Mutating a minibinder against a Kelch repeat-containing protein

The target is a Kelch repeat-containing protein from Mesangiospermae.

Target sequence: MFRKCIYLFVQVQYGDVYMLDEGNKWKQLPPMPLPNSHIEFAWVLVNNSIIVVGGTTMKHPITKKMILVGDVFRFNLDSLRWSVIGRMPFRIKTTLAAFWNGWLYFTSGQRDRGPHDPSPRKVVGSIYRTKLSLT

Starting binder sequence: QNFEFDFDSLSFEEAMAIFQIFLQKFIFFLESKGIPFNIDINDPNFLDELLKFFKDLKKIDFDDEDRDFFELFLDFFESFMRFMKKKKKQ

Predicted starting complex, target first:
């Protein structure tokens, strides 16, 4: 049997990754390459991969401000390996992600304050899309 | 490549597909909090019933993190409703 189970939902807790399978059982997967939070709906399942957009990797030890990332992460369910496959035009936390017809969409959430300040500012009000190539 | 665009740039097919994906995630969120989702998506009044439901959900005292996710869906849903209103007039 070479076909993997199709997983319906993904949850990430401090970089630890869990996937709900078709039998309503949570399976633990290899962790993300960095601590990550505020990505509860910032993922999609596509072409046997989990794609995760952005997140909060840590708080600054002195200022206590959140430090956001803007990476597009891929977990390949065949190889069981994480990689970075792209980068957003800004860092973001708490975004909604969807994949449809070759496009990755995301909207809402809080983006960074610019290239030099990874801490969050007010809500993103636009919808964004980018072409996602996994082949 | 320009990443930002308005909801008005979405085709009807595109908007419906994205809405259904986000709705499924929202239903999962609600169920994880013990809040059932009982609105029939085939009901001609679905969007009106969903609006009433969201008003009721605003009364729930979510913790800060859960409130952030709820507000995220509310912002998206309101944008979607404005989009649907414009498309019905055309």
């Amino acid at each position: 049997m070479f076909r993997k189970c199709i997983y319906l939902f993904v949850q990430v807790q401090y970089g630890d990754v869990y996937m709900l399978d078709e039998g309503n059982k949570w399976k633990q997967l290899p962790p993300m390459p960095l601590p990550n939070s505020h990505i509860e709906f910032a993922w999609v399942l596509v072409n046997n991969s989990i794609i995760v957009v952005g997140g909060t990797t840590m708080k600054h030890p002195i200022t206590k401000k959140m430090i956001l990332v803007g990476d597009v992460f891929r977990f390949n369910l065949d190889s069981l390996r994480w990689s970075v496959i792209g980068r957003m035009p800004f860092r973001i936390k708490t975004t909604l992600a969807a994949f449809w017809n070759g496009w990755l969409y995301f909207t809402s959430g809080q983006r960074d304050r610019g290239p030099h300040d990874p801490s969050p500012r007010k809500v993103v009000g636009s919808i964004y899309r980018t072409k996602l190539s996994l082949t | 490549q320009n990443f930002e665009f308005d909801f008005d740039s979405l085709s009807f097919e595109e908007a419906m597909a994205i809405f259904q994906i986000f709705l499924q995630k929202f239903i999962f969120f609600l169920e994880s909090k013990g809040i059932p989702f009982n609105i029939d998506i085939n009901d001609p009044n679905f969007l009106d019933e969903l609006l009433k439901f969201f008003k009721d959900l605003k009364k729930i005292d979510f913790d800060d993190e859960d409130r952030d996710f709820f507000e995220l869906f509310l912002d998206f849903f309101e944008s979607f409703m404005r989009f649907m209103k414009k498309k019905k007039k055309q």

All structures and binding effects described here are predicted by computation, and none has been measured.

Trial 1. Ala17 to Ile, in the binder's first helix, underperforms the starting design in silico. Both side chains rest against target Trp100, but with isoleucine, binder Glu13 loses its contact with that ring, and binder Lys25 and Phe28 stop packing against target Trp43 and Trp26, respectively. The branched side chain may nudge the helix out of its seat. The starting design remains the reference, the best design so far and the basis for the next mutation.

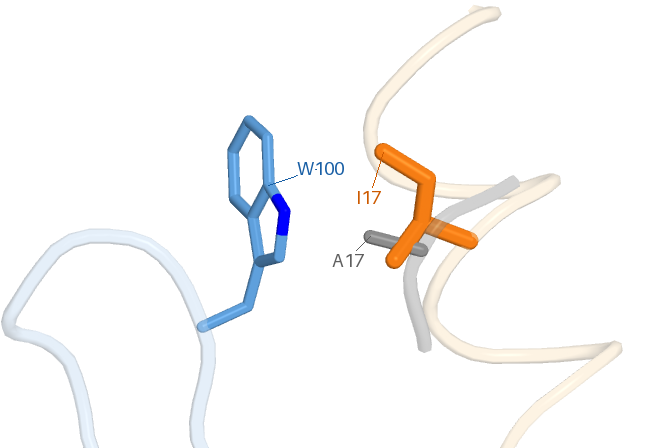
Ala17 to Ile beside target Trp100, with the old side chain in gray, the new one in orange and the target in blue. These views use one predicted model apiece and draw its polar contacts as dashes; the discussion ignores those that don't recur across predictions.

Trial 2. Phe5 to Ser, in the binder's N-terminal loop, is favored by the calculation. Phenylalanine lies against target Arg129 and shares a backbone hydrogen bond with target Ile127, whereas serine touches target Tyr128. The bond to Ile127 passes to binder Asp6, and binder Leu10 and Leu72 gain contacts with target Ile127 and Phe41, respectively. A smaller residue seems to let the loop settle differently. Ser5 joins the reference.

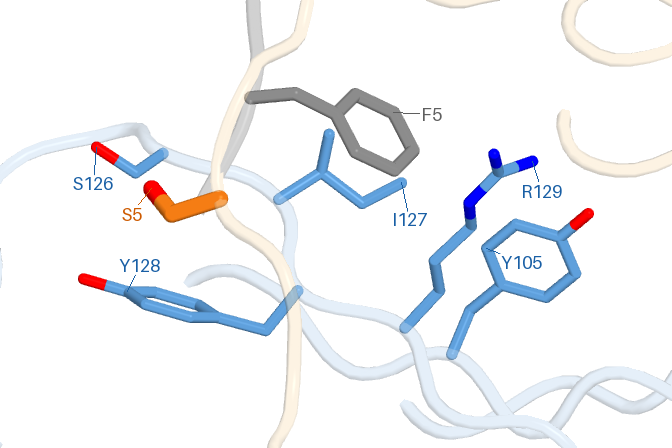
Phe5 to Ser, with target Ile127, Tyr128 and Arg129.

Trial 3. Phe3 to Trp, in the same loop, outperforms the reference in silico. Tryptophan keeps the contacts with target Met88, Pro89, Phe106, Tyr128, Arg129 and Thr130, reaches target Leu104 and hydrogen-bonds to the backbone of target Arg87. An indole offers more surface than a phenyl ring, along with an NH donor, which plausibly suits this largely hydrophobic site. Although binder Asp6 loses its backbone bond and binder Phe76 leaves target Leu96, Trp3 is carried forward.

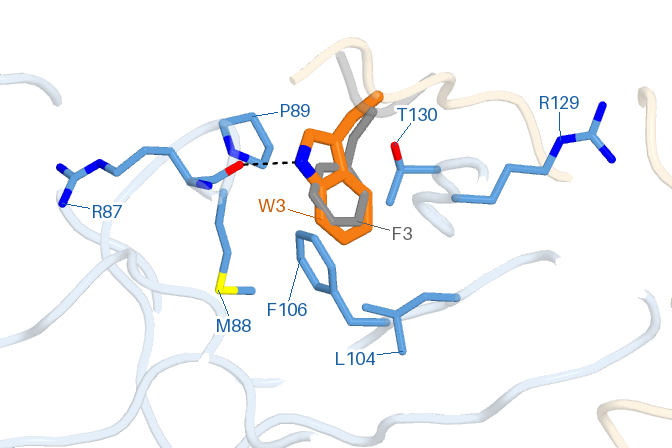
Phe3 to Trp among target Arg87, Met88, Pro89, Leu104 and Phe106.

Trial 4. For Leu72 to Ser, in the binder's third helix, the predicted effect is positive. Leucine contacts target Thr94, Thr95, Leu96 and Ser108. Serine sits against target Ser108, Gly109 and Val123 and forms a hydrogen bond to the Gly109 backbone. Binder Phe22 also extends its packing to target Tyr105 and Phe106, so the small polar residue may allow a better fit across the interface. The reference now includes Ser72.

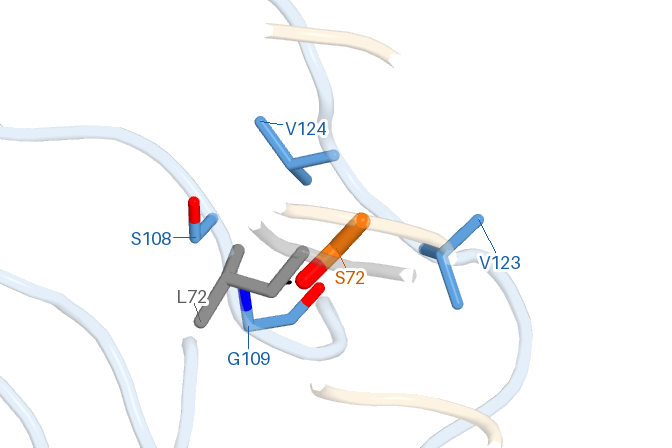
Leu72 to Ser near target Ser108, Gly109 and Val123, with the old binder laid onto the new pose.

Trial 5. Phe22 to Trp, in the binder's first helix, is disfavored by the calculation. Phenylalanine touches target Leu96, Ala97, Ala98, Tyr105, Phe106, Thr107 and Ile127. Tryptophan adds a hydrogen bond to the Ala97 backbone but gives up Ile127, and binder Glu65 loses its hydrogen bond to target His38 and its salt bridge with target Lys93. The larger ring may fit only by disturbing other parts of the interface. Phe22 stays.

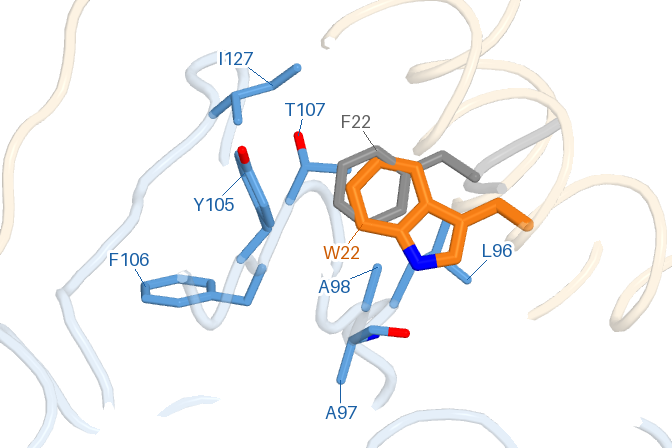
Phe22 to Trp, with target Leu96, Ala97, Tyr105 and Ile127.

Trial 6. Changing binder Phe22 to Asn has a negative predicted effect. Of the ring's many partners, asparagine retains only target Leu96. The binder shifts on the target, and binder Glu65 again loses its salt bridge. A short amide probably leaves this mostly nonpolar site underfilled, so the reference is unchanged.

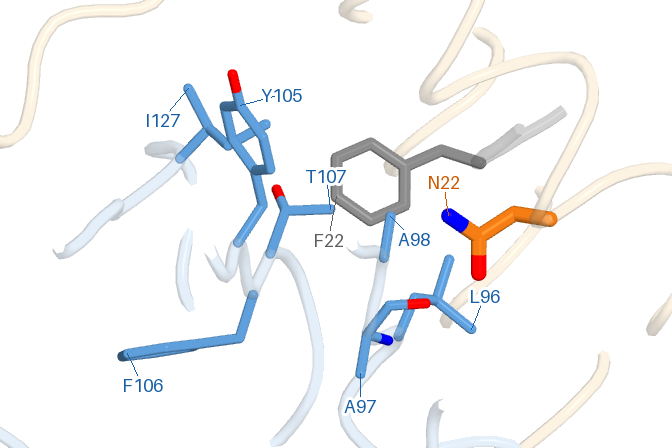
Phe22 to Asn, with target Leu96, Ala98, Phe106 and Thr107.

Trial 7. Trp3 to Ile, in the binder's N-terminal loop, underperforms in silico. The indole's broad packing and its hydrogen bond to target Arg87 disappear. Isoleucine makes only a backbone hydrogen bond with target Arg129, a bond that binder Glu4 loses, and binder Asn2 no longer bonds to target Thr130. Hydrophobicity alone appears insufficient here without the reach of a broad, flat ring. The reference keeps Trp3.

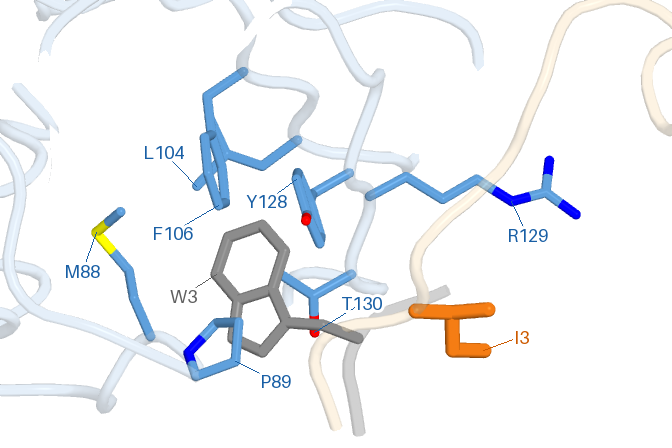
Trp3 to Ile among target Met88, Pro89, Phe106 and Arg129.

Trial 8. Phe29 to Tyr, in the binder's first helix, leaves the prediction about the same. Either ring leans on target Phe41, and the added hydroxyl finds no hydrogen-bond partner on the target. A new contact between binder Glu71 and target Val123 brings no evident benefit, and Phe29 is retained.

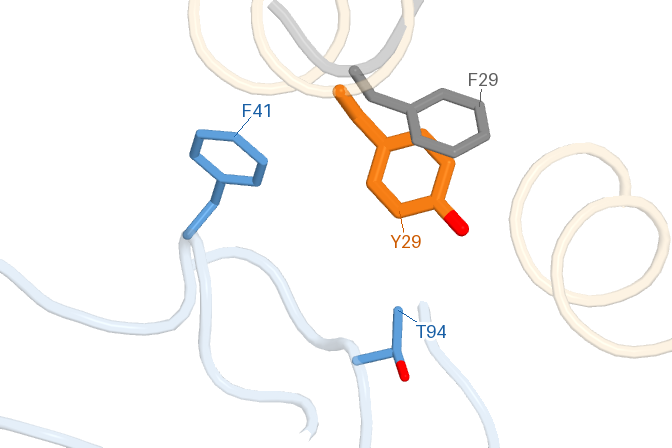
Phe29 to Tyr beside target Phe41 and Thr94.

Trial 9. The calculation is indifferent to Asp68 to Ser, in the binder's third helix. Aspartate hydrogen-bonds to target Gln110 and rests on target Val123, while serine only grazes them. These contacts seem to add little overall, perhaps because water can satisfy the same polar groups. Asp68 stays in the reference.

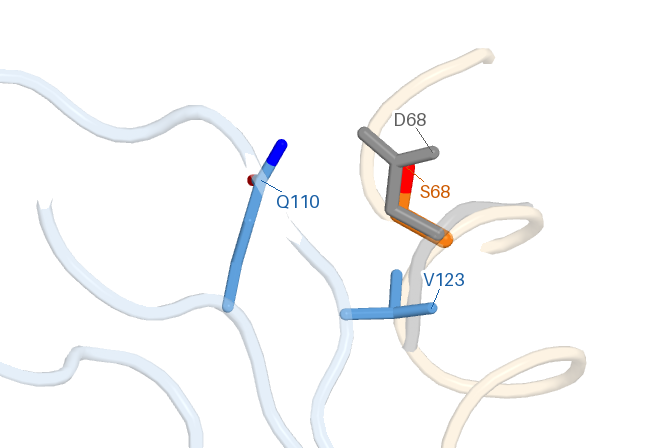
Asp68 to Ser, with target Gln110 and Val123.

Trial 10. Mutating binder Phe22 to Gln is disfavored by the calculation. Glutamine touches target Leu96 and hydrogen-bonds to the backbone of target Ala97, but the rest of the ring's packing is gone, as are the polar contacts of binder Glu65. With tryptophan, asparagine and glutamine all falling behind, the likely preference is for a nonpolar side chain of phenylalanine's size and shape. Phe22 is kept.

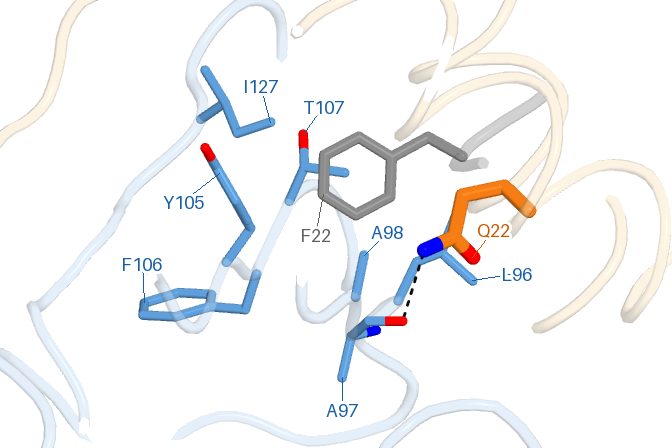
Phe22 to Gln, with target Leu96, Ala97, Ala98 and Tyr105.

Trial 11. Asp75 to Lys, in the binder's third helix, is neutral in silico. Aspartate scarcely reaches target Val123 and Gly125. The longer lysine lies against Val123 but forms no salt bridge. Neither residue has a charged partner on the target, which may explain why reversing the charge matters so little. The mutation is not adopted.

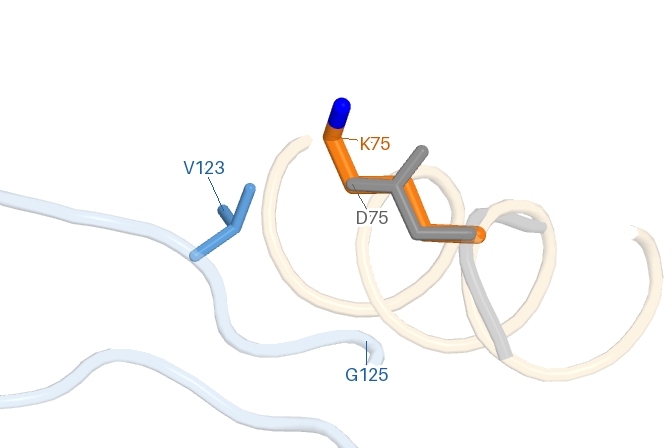
Asp75 to Lys near target Val123 and Gly125.

Trial 12. With Ala17 to Asp, in the first helix, the binder is computed to be on a par with the reference. Aspartate touches target Trp100 as alanine does, while binder Ile18 trades target Ile127 for Trp100. The earlier setback with isoleucine may therefore reflect its particular bulk and branching, although that trial used a different reference. Ala17 remains.

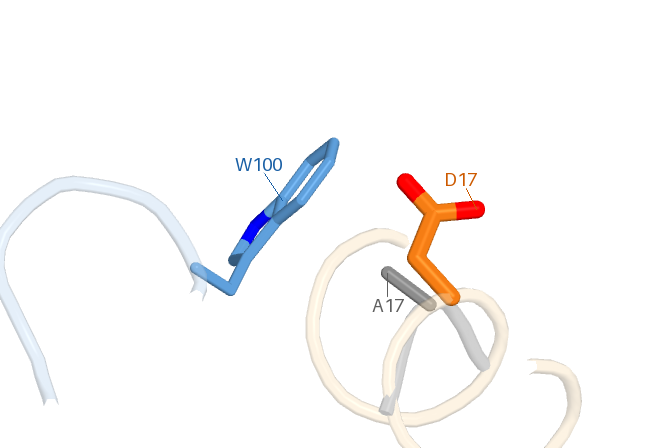
Ala17 to Asp beside target Trp100.

Trial 13. Glu4 to Asn, in the binder's N-terminal loop, has no clear predicted effect. The salt bridge with target Arg129 and the packing against target Trp103 are lost, but the backbone hydrogen bond with Arg129 survives. This suggests that the position contributes more through its main chain than through its side chain. The reference retains Glu4.

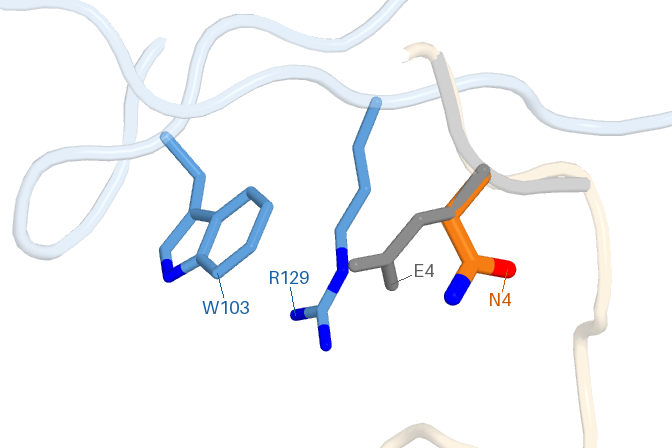
Glu4 to Asn, with target Trp103 and Arg129.

Trial 14. Phe7 to Met, further along the binder's loop, is neither favored nor disfavored. Both side chains contact target Ile127, and nothing else is gained or lost. A flexible nonpolar chain apparently covers this spot as well as a ring does. Phe7 stays.

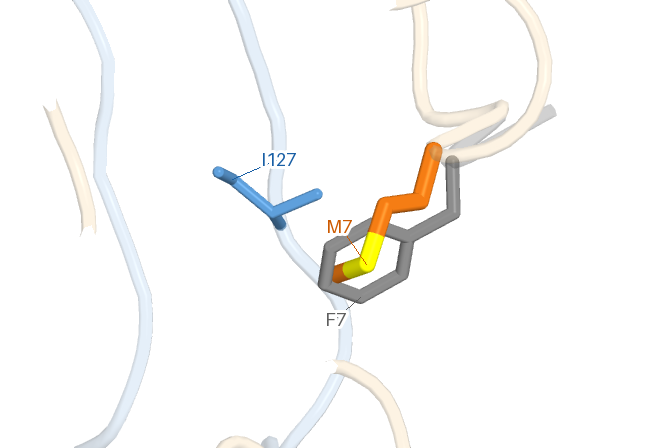
Phe7 to Met beside target Ile127.

Trial 15. Glu13 to Lys, in the binder's first helix, roughly matches the reference in silico. Lysine lies against target Trp100 just as glutamate does. Both have methylene groups that can rest on an aromatic ring, so the contact probably depends little on the charge at the tip. Glu13 is kept.

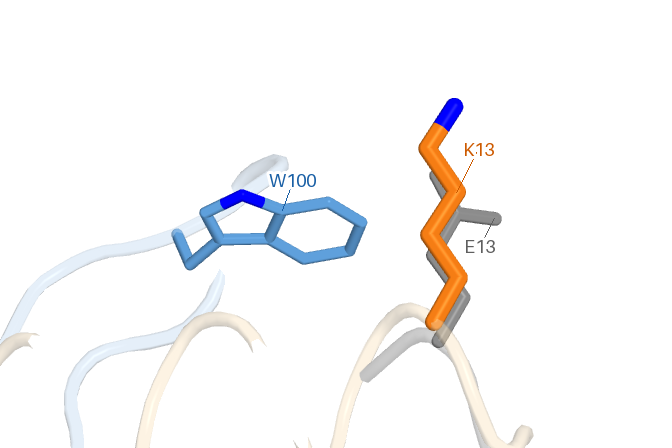
Glu13 to Lys beside target Trp100.

Trial 16. For Lys25 to Leu, also in the binder's first helix, the predicted effect is negligible. Lysine hydrogen-bonds to the backbone of target Phe41, Trp43 and Ala97 and packs against Phe41. Leucine forfeits those bonds, keeps the packing and adds target Leu96, while binder Phe29 loses touch with Phe41. New nonpolar contact, with no charge to strip of water, may offset the lost bonds. Lys25 remains.

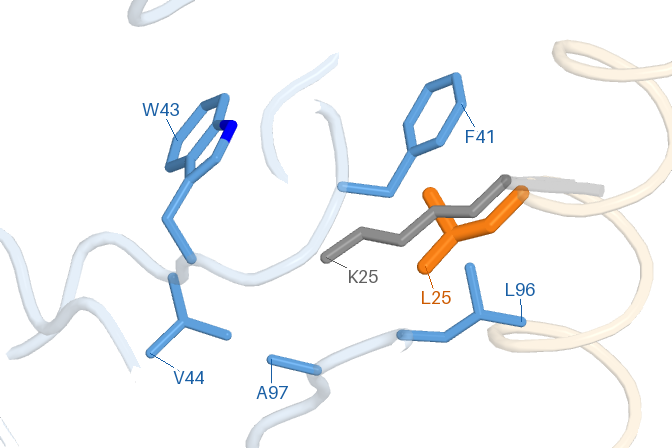
Lys25 to Leu among target Phe41, Trp43, Leu96 and Ala97.

Trial 17. Glu14 to Tyr, in the same binder helix, underperforms the reference in silico. Glutamate forms a hydrogen bond with target Tyr105 and a salt bridge with target Arg129. Tyrosine preserves the packing against target Trp100 but bonds to target Asn101 instead. Binder Phe22 also loses target Tyr105, Phe106 and Ile127, and binder Asp66 approaches the like-charged target Glu40. The carboxylate may help hold the helix in place, and the reference keeps it.

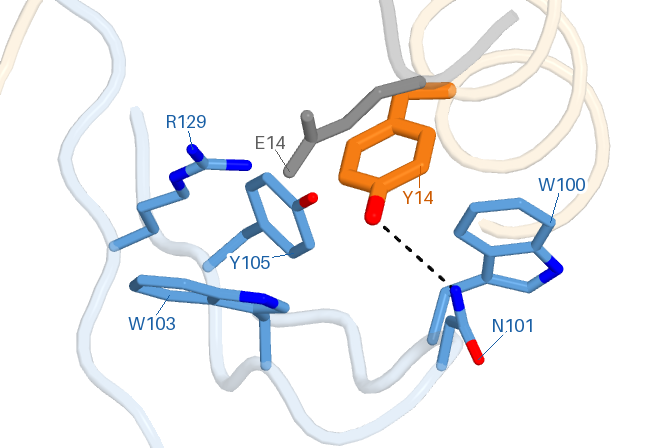
Glu14 to Tyr, with target Trp100, Asn101, Tyr105 and Arg129.

Trial 18. Ile18 to Leu, in the binder's first helix, makes little difference to the calculation. Both isomers contact target Tyr105 and Ile127, and the only loss is between binder Phe69 and target Ser108. The site seems to accept either branching pattern in a nonpolar residue of this size. Ile18 is retained.

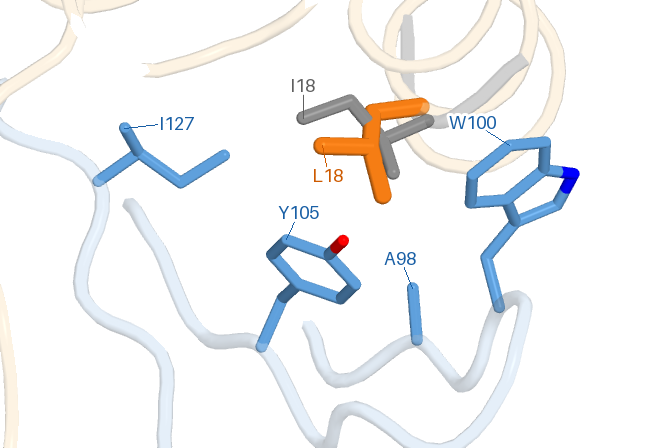
Ile18 to Leu near target Tyr105 and Ile127.

Trial 19. Glu4 to Leu, in the binder's N-terminal loop, comes out about level with the reference in silico. Leucine gives up the salt bridge but packs against target Trp103 and Arg129 and maintains the backbone bond, while binder Ser9 gains a hydrogen bond to Arg129. As with asparagine, the result suggests that this charge is dispensable while the backbone pairing holds. Glu4 stays.

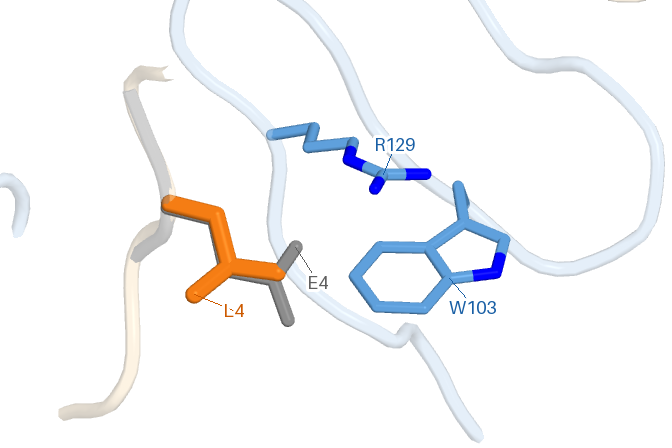
Glu4 to Leu, with target Trp103 and Arg129.

The best design overall is the reference established in trial 4, which combines Phe3 to Trp, Phe5 to Ser and Leu72 to Ser. It outperforms the starting design by a large margin in silico, and its interface is predicted with confidence.

Final binder sequence: QNWESDFDSLSFEEAMAIFQIFLQKFIFFLESKGIPFNIDINDPNFLDELLKFFKDLKKIDFDDEDRDFFESFLDFFESFMRFMKKKKKQ

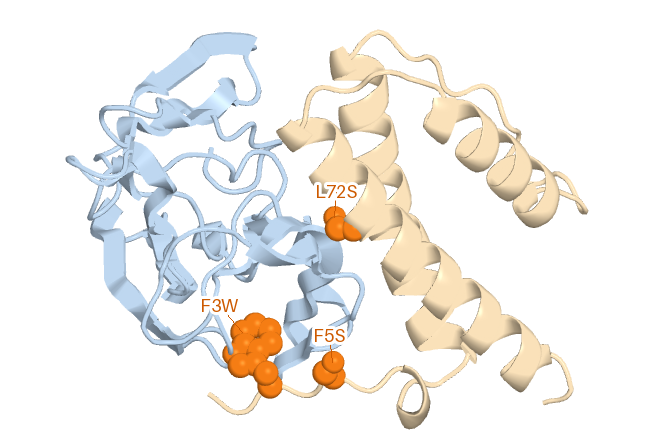
The final complex, with the target in pale blue, the binder in pale orange and the side chains that differ from the start as orange spheres.

Against this target, the predictions favor a binder with two aromatic anchors. At binder position 3, tryptophan does best of the residues tried, spanning the site around target Met88, Pro89, Leu104 and Phe106 and bonding to the backbone of target Arg87. At binder position 22, phenylalanine is preferred for the strand surface around target Leu96, Ala98 and Tyr105. Glutamate at binder position 14 supports them through target Tyr105 and Arg129. At binder positions 5 and 72, the calculation favors serine over the original bulky hydrophobic residues, apparently because it lets neighboring parts of the binder settle.

The predictions are more permissive elsewhere. Binder position 4 accepts varied side chains with its backbone bond intact, positions 7 and 18 accept another nonpolar residue, and position 29 accepts another aromatic ring. The single alternatives tried at binder positions 13, 25, 68 and 75 also change little. What the calculation disfavors in the binder is isoleucine at position 3 or 17, tyrosine at position 14, and either a larger ring or a polar amide at position 22, where even an added hydrogen bond does not make up for the loss of phenylalanine's fit.